# Variants of a minibinder against a FAS1-like dehydratase domain-containing protein

Target, a FAS1-like dehydratase domain-containing protein from Actinomycetes: MHMVKFPIEWGKVREYATATGAGRPAYLDNPASVIPPTFLATVVYWKAIGNTVRSAEVAEACATAGVPFDITSLLSLEQEYVFHGPPPRAGDTLLTSERLHDVRIKHGRNGPMVIVRFVVSFCGDDDKVRAECWYTSAYVQKGKS

Starting minibinder, 63 residues: MITILLIGFDKGEKVRVIVYVDGKKVAEFDTEIKNPSDVEVEADFENAKIYILKIRLLSEYDD

The site centered on a target strand running from Leu75 to His84, with which binder strand 5 paired through backbone hydrogen bonds. Binder strand 1 lay against target Tyr16, Thr20 and Pro37, and the binder's tail reached toward target Arg109 and Met113. All structures and binding outcomes here were computed, and no affinity was measured. Each mutant was compared with the parent, the best design up to that point, and replaced it only where stated.

## 1. D63S

D63S left predicted affinity essentially unchanged. The binder's terminal aspartate had only grazed target Lys106, and serine made similarly faint contact with target Arg109. Binder Glu60 lost its backbone hydrogen bond to that arginine at no evident cost.

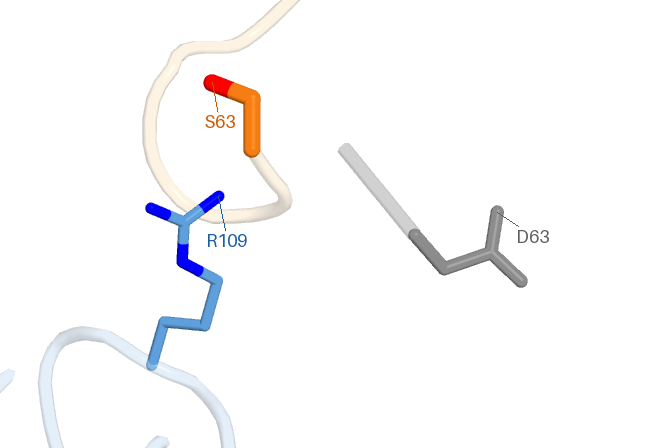
D63S near target Arg109, with the parent overlaid on the new pose (old side chain gray, new orange, target residues blue). Here and below, any dashes link polar atoms that lie close in one sampled model; the discussion ignores those that don't recur across predictions.

## 2. G8K

G8K was computed to be neutral. This binder loop position exchanged marginal contact with target Ser76 and Gln79 for marginal contact with Tyr16 and Thr38. Binder Ile7 and Glu60 lost backbone hydrogen bonds, perhaps offset by binder Lys54 and Arg56 settling against target Glu78.

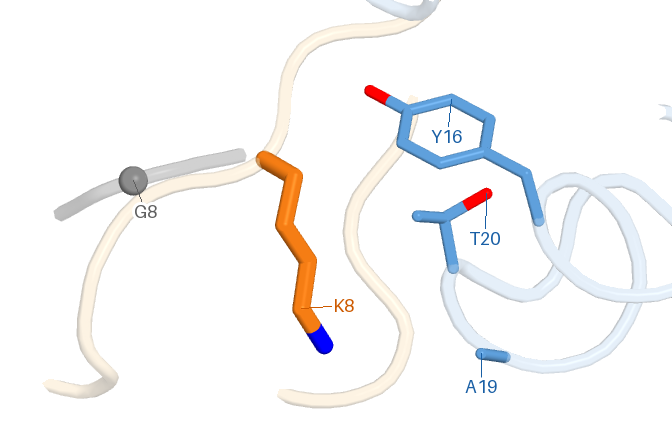
G8K near target Tyr16, Ala19 and Thr20, with the parent overlaid.

## 3. K54T

K54T was predicted to bind about as well as the parent. The strand 5 lysine had rested against target Glu80, whereas threonine hydrogen-bonded to it and contacted target Glu78. A small polar residue apparently suited this acidic patch equally well.

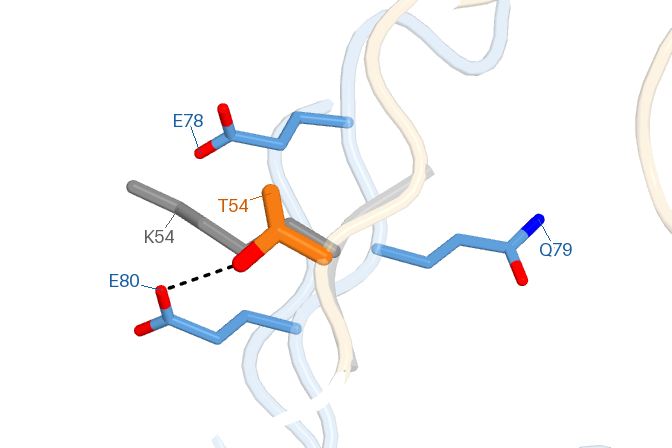
K54T with target Glu78, Gln79 and Glu80.

## 4. K49Q

Predicted affinity held steady with K49Q. This binder loop residue bonded to target Gly85 backbone to backbone, which glutamine did just as lysine had.

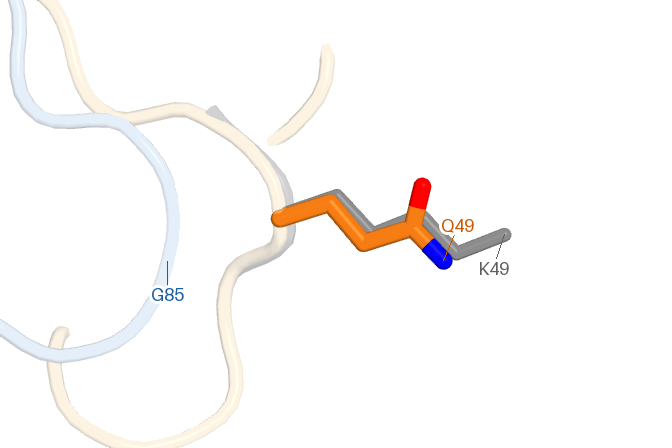
K49Q beside target Gly85.

## 5. Y51F

Y51F greatly increased predicted affinity and became the parent. The strand 5 residue kept its backbone pairing and side-chain contact with target Phe83 and now also pressed against target Pro37, from which binder Ile2 receded. Removing the hydroxyl probably let the ring sit more comfortably in nonpolar surroundings.

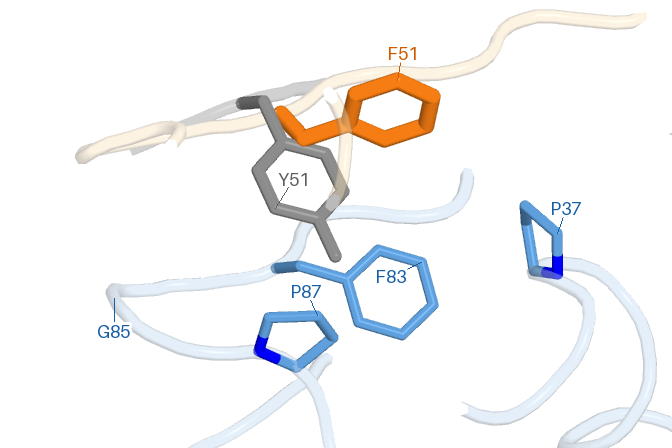
Y51F among target Pro37, Phe83, Gly85 and Pro87.

## 6. I2V

I2V made no appreciable difference to predicted binding. In binder strand 1, valine restored the contact with target Pro37 that isoleucine had largely given up, suggesting that this contact added little.

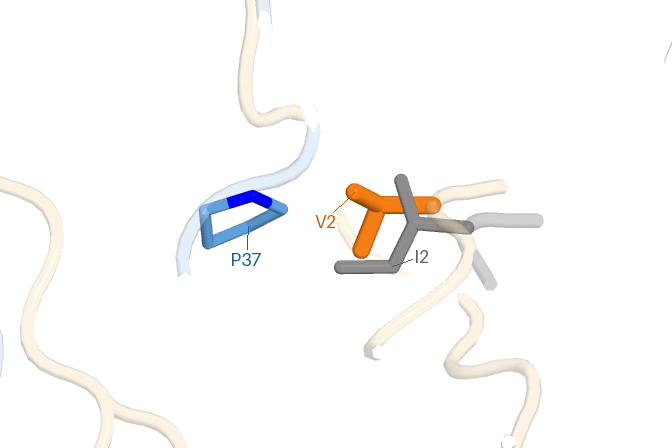
I2V beside target Pro37.

## 7. F45Y+E46N+I52V+L53M

F45Y+E46N+I52V+L53M was computed to be neutral overall. Binder Tyr45 kept the loop's hydrophobic contacts and added a hydrogen bond to the backbone of target Ile35, while binder Asn46 lost the salt bridge to target Arg89. In strand 5, Val52 preserved its contacts, and Met53 held target Tyr81 by backbone pairing alone. Gains and losses may have cancelled.

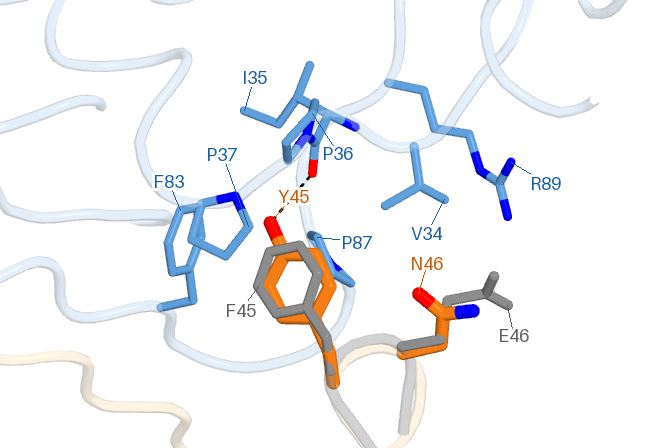
F45Y and E46N with target Val34, Ile35, Pro37 and Arg89.

## 8. L5M+F51L+I55M+D62R

L5M+F51L+I55M+D62R roughly matched the parent in predicted affinity. Binder Met5 reproduced leucine's contacts, and binder Leu51 stayed on target Phe83 but left Pro37. Binder Met55 gained packing with target Thr38, Gln79 and Tyr81, and binder Arg62 formed a salt bridge with target Glu78. Either nonpolar leucine sufficed at position 51 or the other mutations compensated.

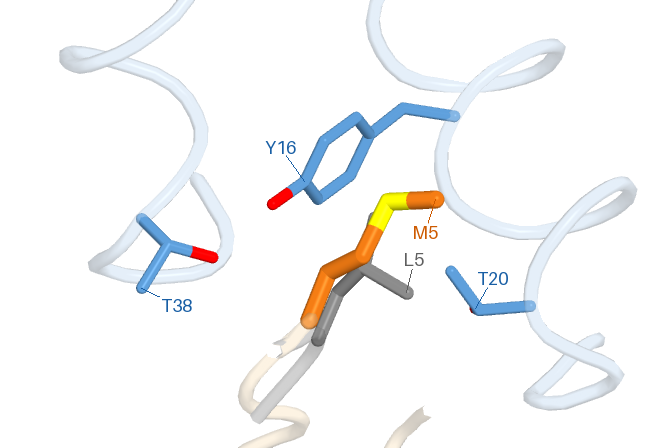
L5M with target Tyr16, Thr20 and Thr38.

## 9. I7L+G8L+F45Y+L57P

I7L+G8L+F45Y+L57P was predicted to bind worse. Binder Pro57, lacking an amide hydrogen, lost the strand pairing with target Leu77. Binder Leu7 moved to target Tyr16 and Thr20 and gave up its backbone bond to Gln79, while binder Leu8 took its place on target Ala41. The lost bonds plausibly outweighed the one binder Tyr45 made to target Ile35.

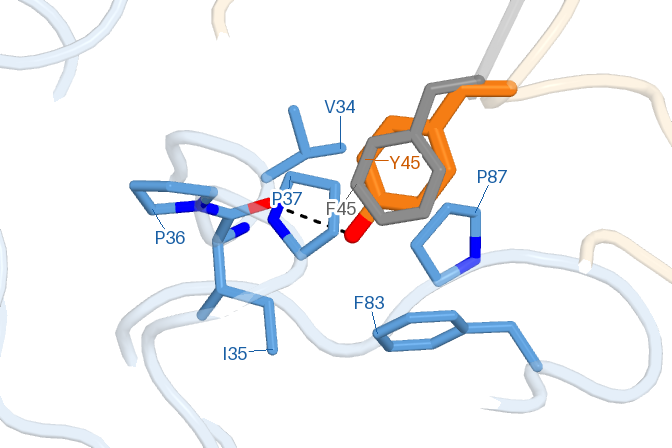
F45Y with target Val34, Ile35, Pro37 and Phe83.

## 10. E40D+F45Y+I55G+R56M

Predicted affinity decreased sharply with E40D+F45Y+I55G+R56M. The binder shifted, its Gly55 and Met56 made no stable target contact, and backbone pairing with target Gln79 and Gly85 disappeared. Flexible glycine may have loosened strand 5, although its effect was not isolated. A salt bridge from binder Asp40 to target Arg24 and the hydrogen bond from binder Tyr45 did not compensate.

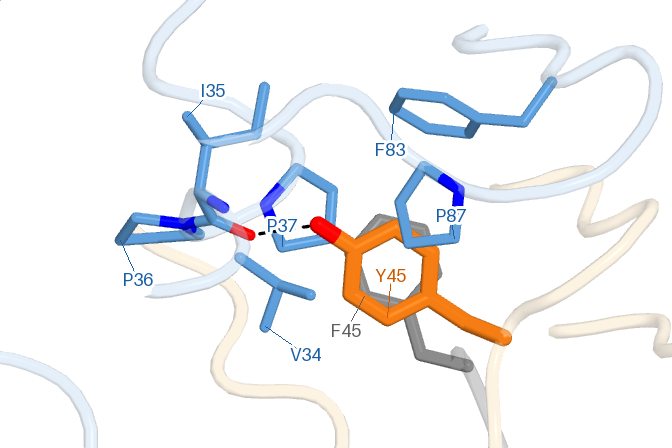
F45Y with target Ile35, Pro37, Phe83 and Pro87.

## 11. E60Y

E60Y had no clear effect on predicted affinity. In the binder's tail, glutamate had only brushed target Asn110, whereas tyrosine lay against target Leu77, Lys106 and Met113 and hydrogen-bonded to the lysine. Binder Tyr61, however, left target Leu75, Met113 and Val140 for Leu77 and Glu78, suggesting an even trade.

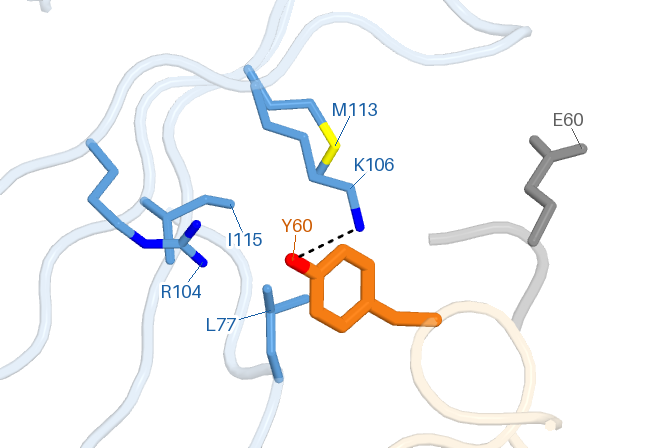
E60Y near target Leu77, Lys106 and Met113, with the parent overlaid.

## 12. D62N

D62N was computed to be favorable and was carried forward. The tail aspartate had scarcely reached target Lys106, but asparagine rested on target Leu77 and hydrogen-bonded to its backbone. Binder Tyr61 also gained contact with target Asn110. Unlike a carboxylate, an amide can donate a hydrogen bond, which may explain the gain.

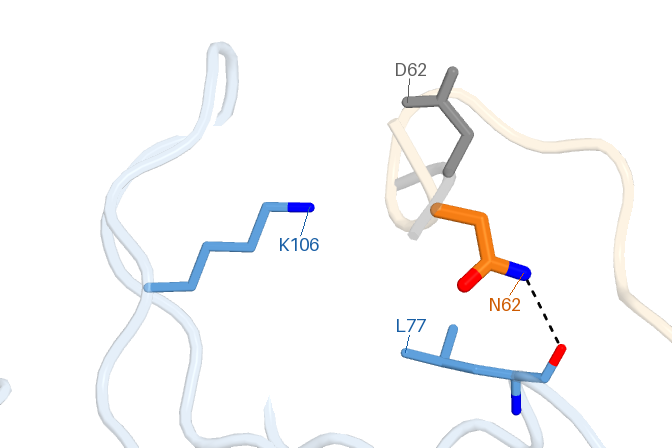
D62N with target Leu77 and Lys106.

## 13. E13D+I50H+F51Y+I52V

E13D+I50H+F51Y+I52V decreased predicted affinity. Restoring binder Tyr51 removed that position's contact with target Pro37, the likeliest cause given mutant 5. Elsewhere in the binder, Asp13 stayed off the interface, Val52 kept its contacts, and His50 touched target His84 as well as Val82.

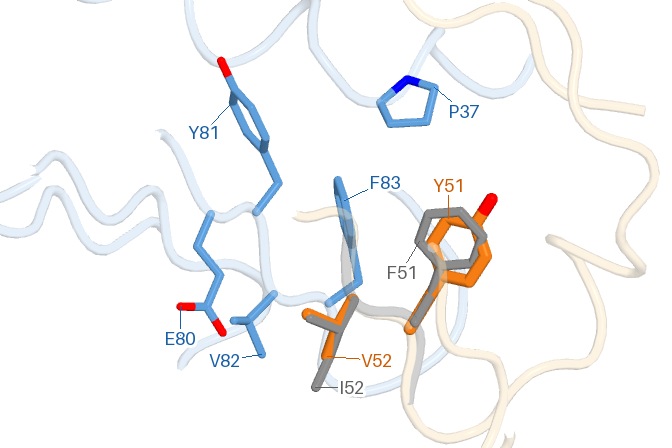
F51Y and I52V with target Pro37, Glu80, Val82 and Phe83.

## 14. I7V+E13H+E46Q+F51Y

I7V+E13H+E46Q+F51Y was predicted to bind much worse. Binder Tyr51 and Phe45 both lost contact with target Pro37, binder Gln46 lost the salt bridge to target Arg89, and the shorter binder Val7 no longer reached target Ala41. Binder His13 merely skimmed target Leu75. The other losses may have compounded the cost of Tyr51.

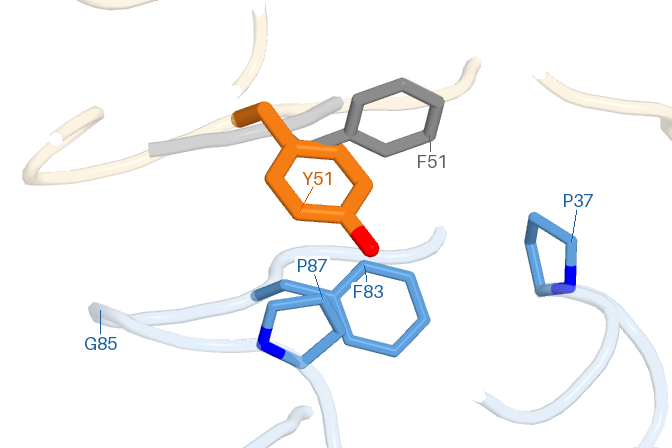
F51Y among target Pro37, Phe83, Gly85 and Pro87.

## 15. E13S

With E13S, predicted binding stayed about the same. Neither side chain at this position in binder strand 2 engaged the target consistently.

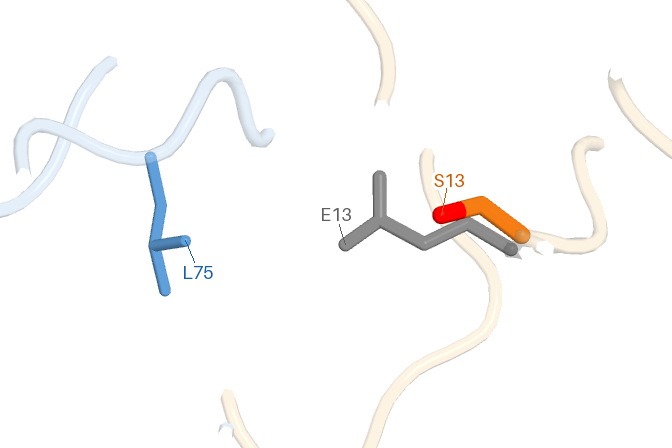
E13S with target Leu75.

## 16. F9W

F9W was computed to be neither favorable nor unfavorable. Tryptophan kept the binder loop against target Ser76 and Gln79 and added a hydrogen bond to the serine's backbone. The contacts did not explain why this brought no gain.

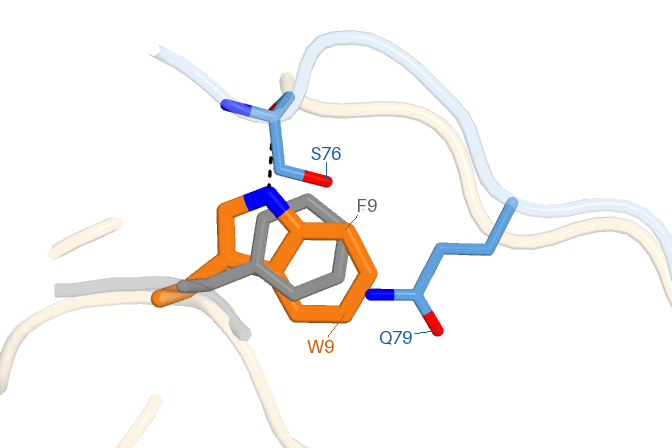
F9W with target Ser76 and Gln79.

## 17. T3Y+L5P+F45Y+E60D

T3Y+L5P+F45Y+E60D was predicted to bind better and became the parent. Binder Tyr3 replaced a hydrogen bond to target Arg24 with packing and made a backbone bond to target Tyr27. Binder Pro5 kept leucine's contacts and added target Ala22 and Pro36. Binder Tyr45 again bonded to target Ile35, and binder Asp60 exchanged a hydrogen bond to target Asn110 for a salt bridge with Arg109. A closer fit of strand 1 may have helped, but no mutation was tested alone.

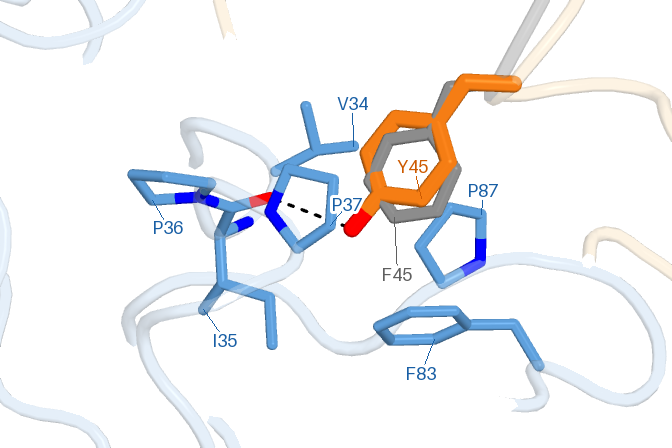
F45Y with target Val34, Ile35, Pro36 and Pro37.

## 18. A48Y+I52F+K54Y+I55Y

A48Y+I52F+K54Y+I55Y was computed to be strongly unfavorable. Binder Phe52 and Tyr54 took over the backbone pairing with target Tyr81 and Gln79 from binder positions 53 and 55, suggesting that the bulky rings pushed strand 5 out of register. Binder Tyr55 moved against target Glu78, which lost its salt bridge with binder position 54. Binder Tyr48 remained peripheral.

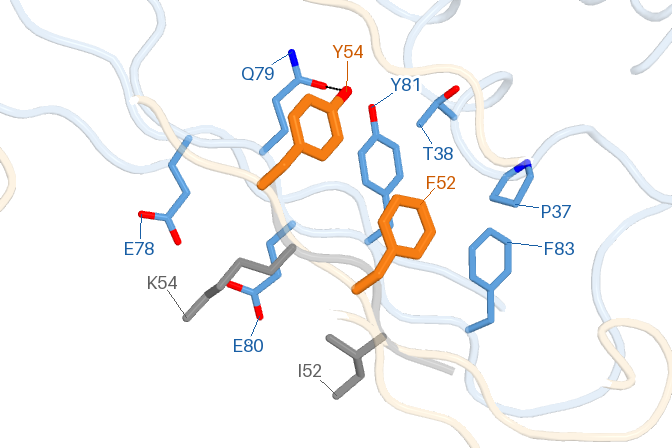
I52F and K54Y with target Pro37, Thr38, Gln79 and Tyr81.

## Final design

Mutant 17 was the best overall and was predicted to bind far better than the starting design. It carried T3Y+L5P+F45Y+Y51F+E60D+D62N.

Final sequence: MIYIPLIGFDKGEKVRVIVYVDGKKVAEFDTEIKNPSDVEVEADYENAKIFILKIRLLSDYND

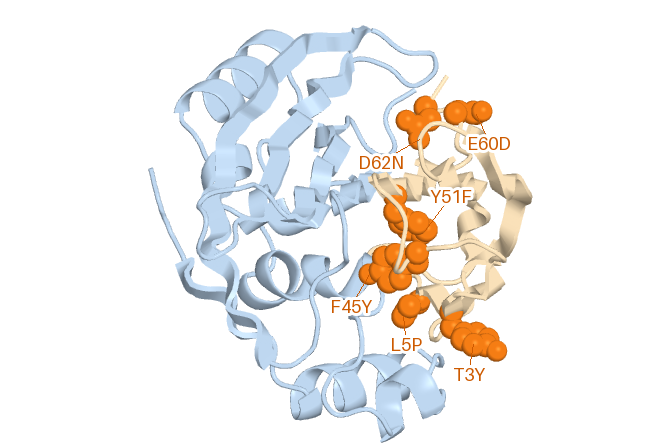
The final complex, with the target pale blue, the binder pale orange and side chains that differ from the start as orange spheres.

## What the target wanted from a binder

The predictions favored an intact binder strand 5, with positions 51, 53, 55 and 57 paired to target Phe83, Tyr81, Gln79 and Leu77. The clearest side-chain preferences were nonpolar phenylalanine over tyrosine at binder position 51, beside target Pro37 and Phe83, and asparagine over aspartate at binder position 62, beside target Leu77.

Binder Tyr3, Pro5, Tyr45 and Asp60 were favored only as a group, and Tyr45 also appeared in neutral and unfavorable mutants. The best design retained hydrophobic binder residues at positions 50 and 52 over target Val82 and at 61 over target Leu75 and Met113. It also matched charges, setting binder Glu46 against target Arg89 and binder Lys54 and Arg56 against target Glu78, although neutral replacements at 46 and 54 were sometimes tolerated.

The predictions argued against a hydroxyl on the ring at binder position 51. On the weaker evidence of combined mutations, they also disfavored changes likely to disturb the strand pairing: glycine at binder position 55, proline at 57, or a cluster of aromatic residues at 52, 54 and 55.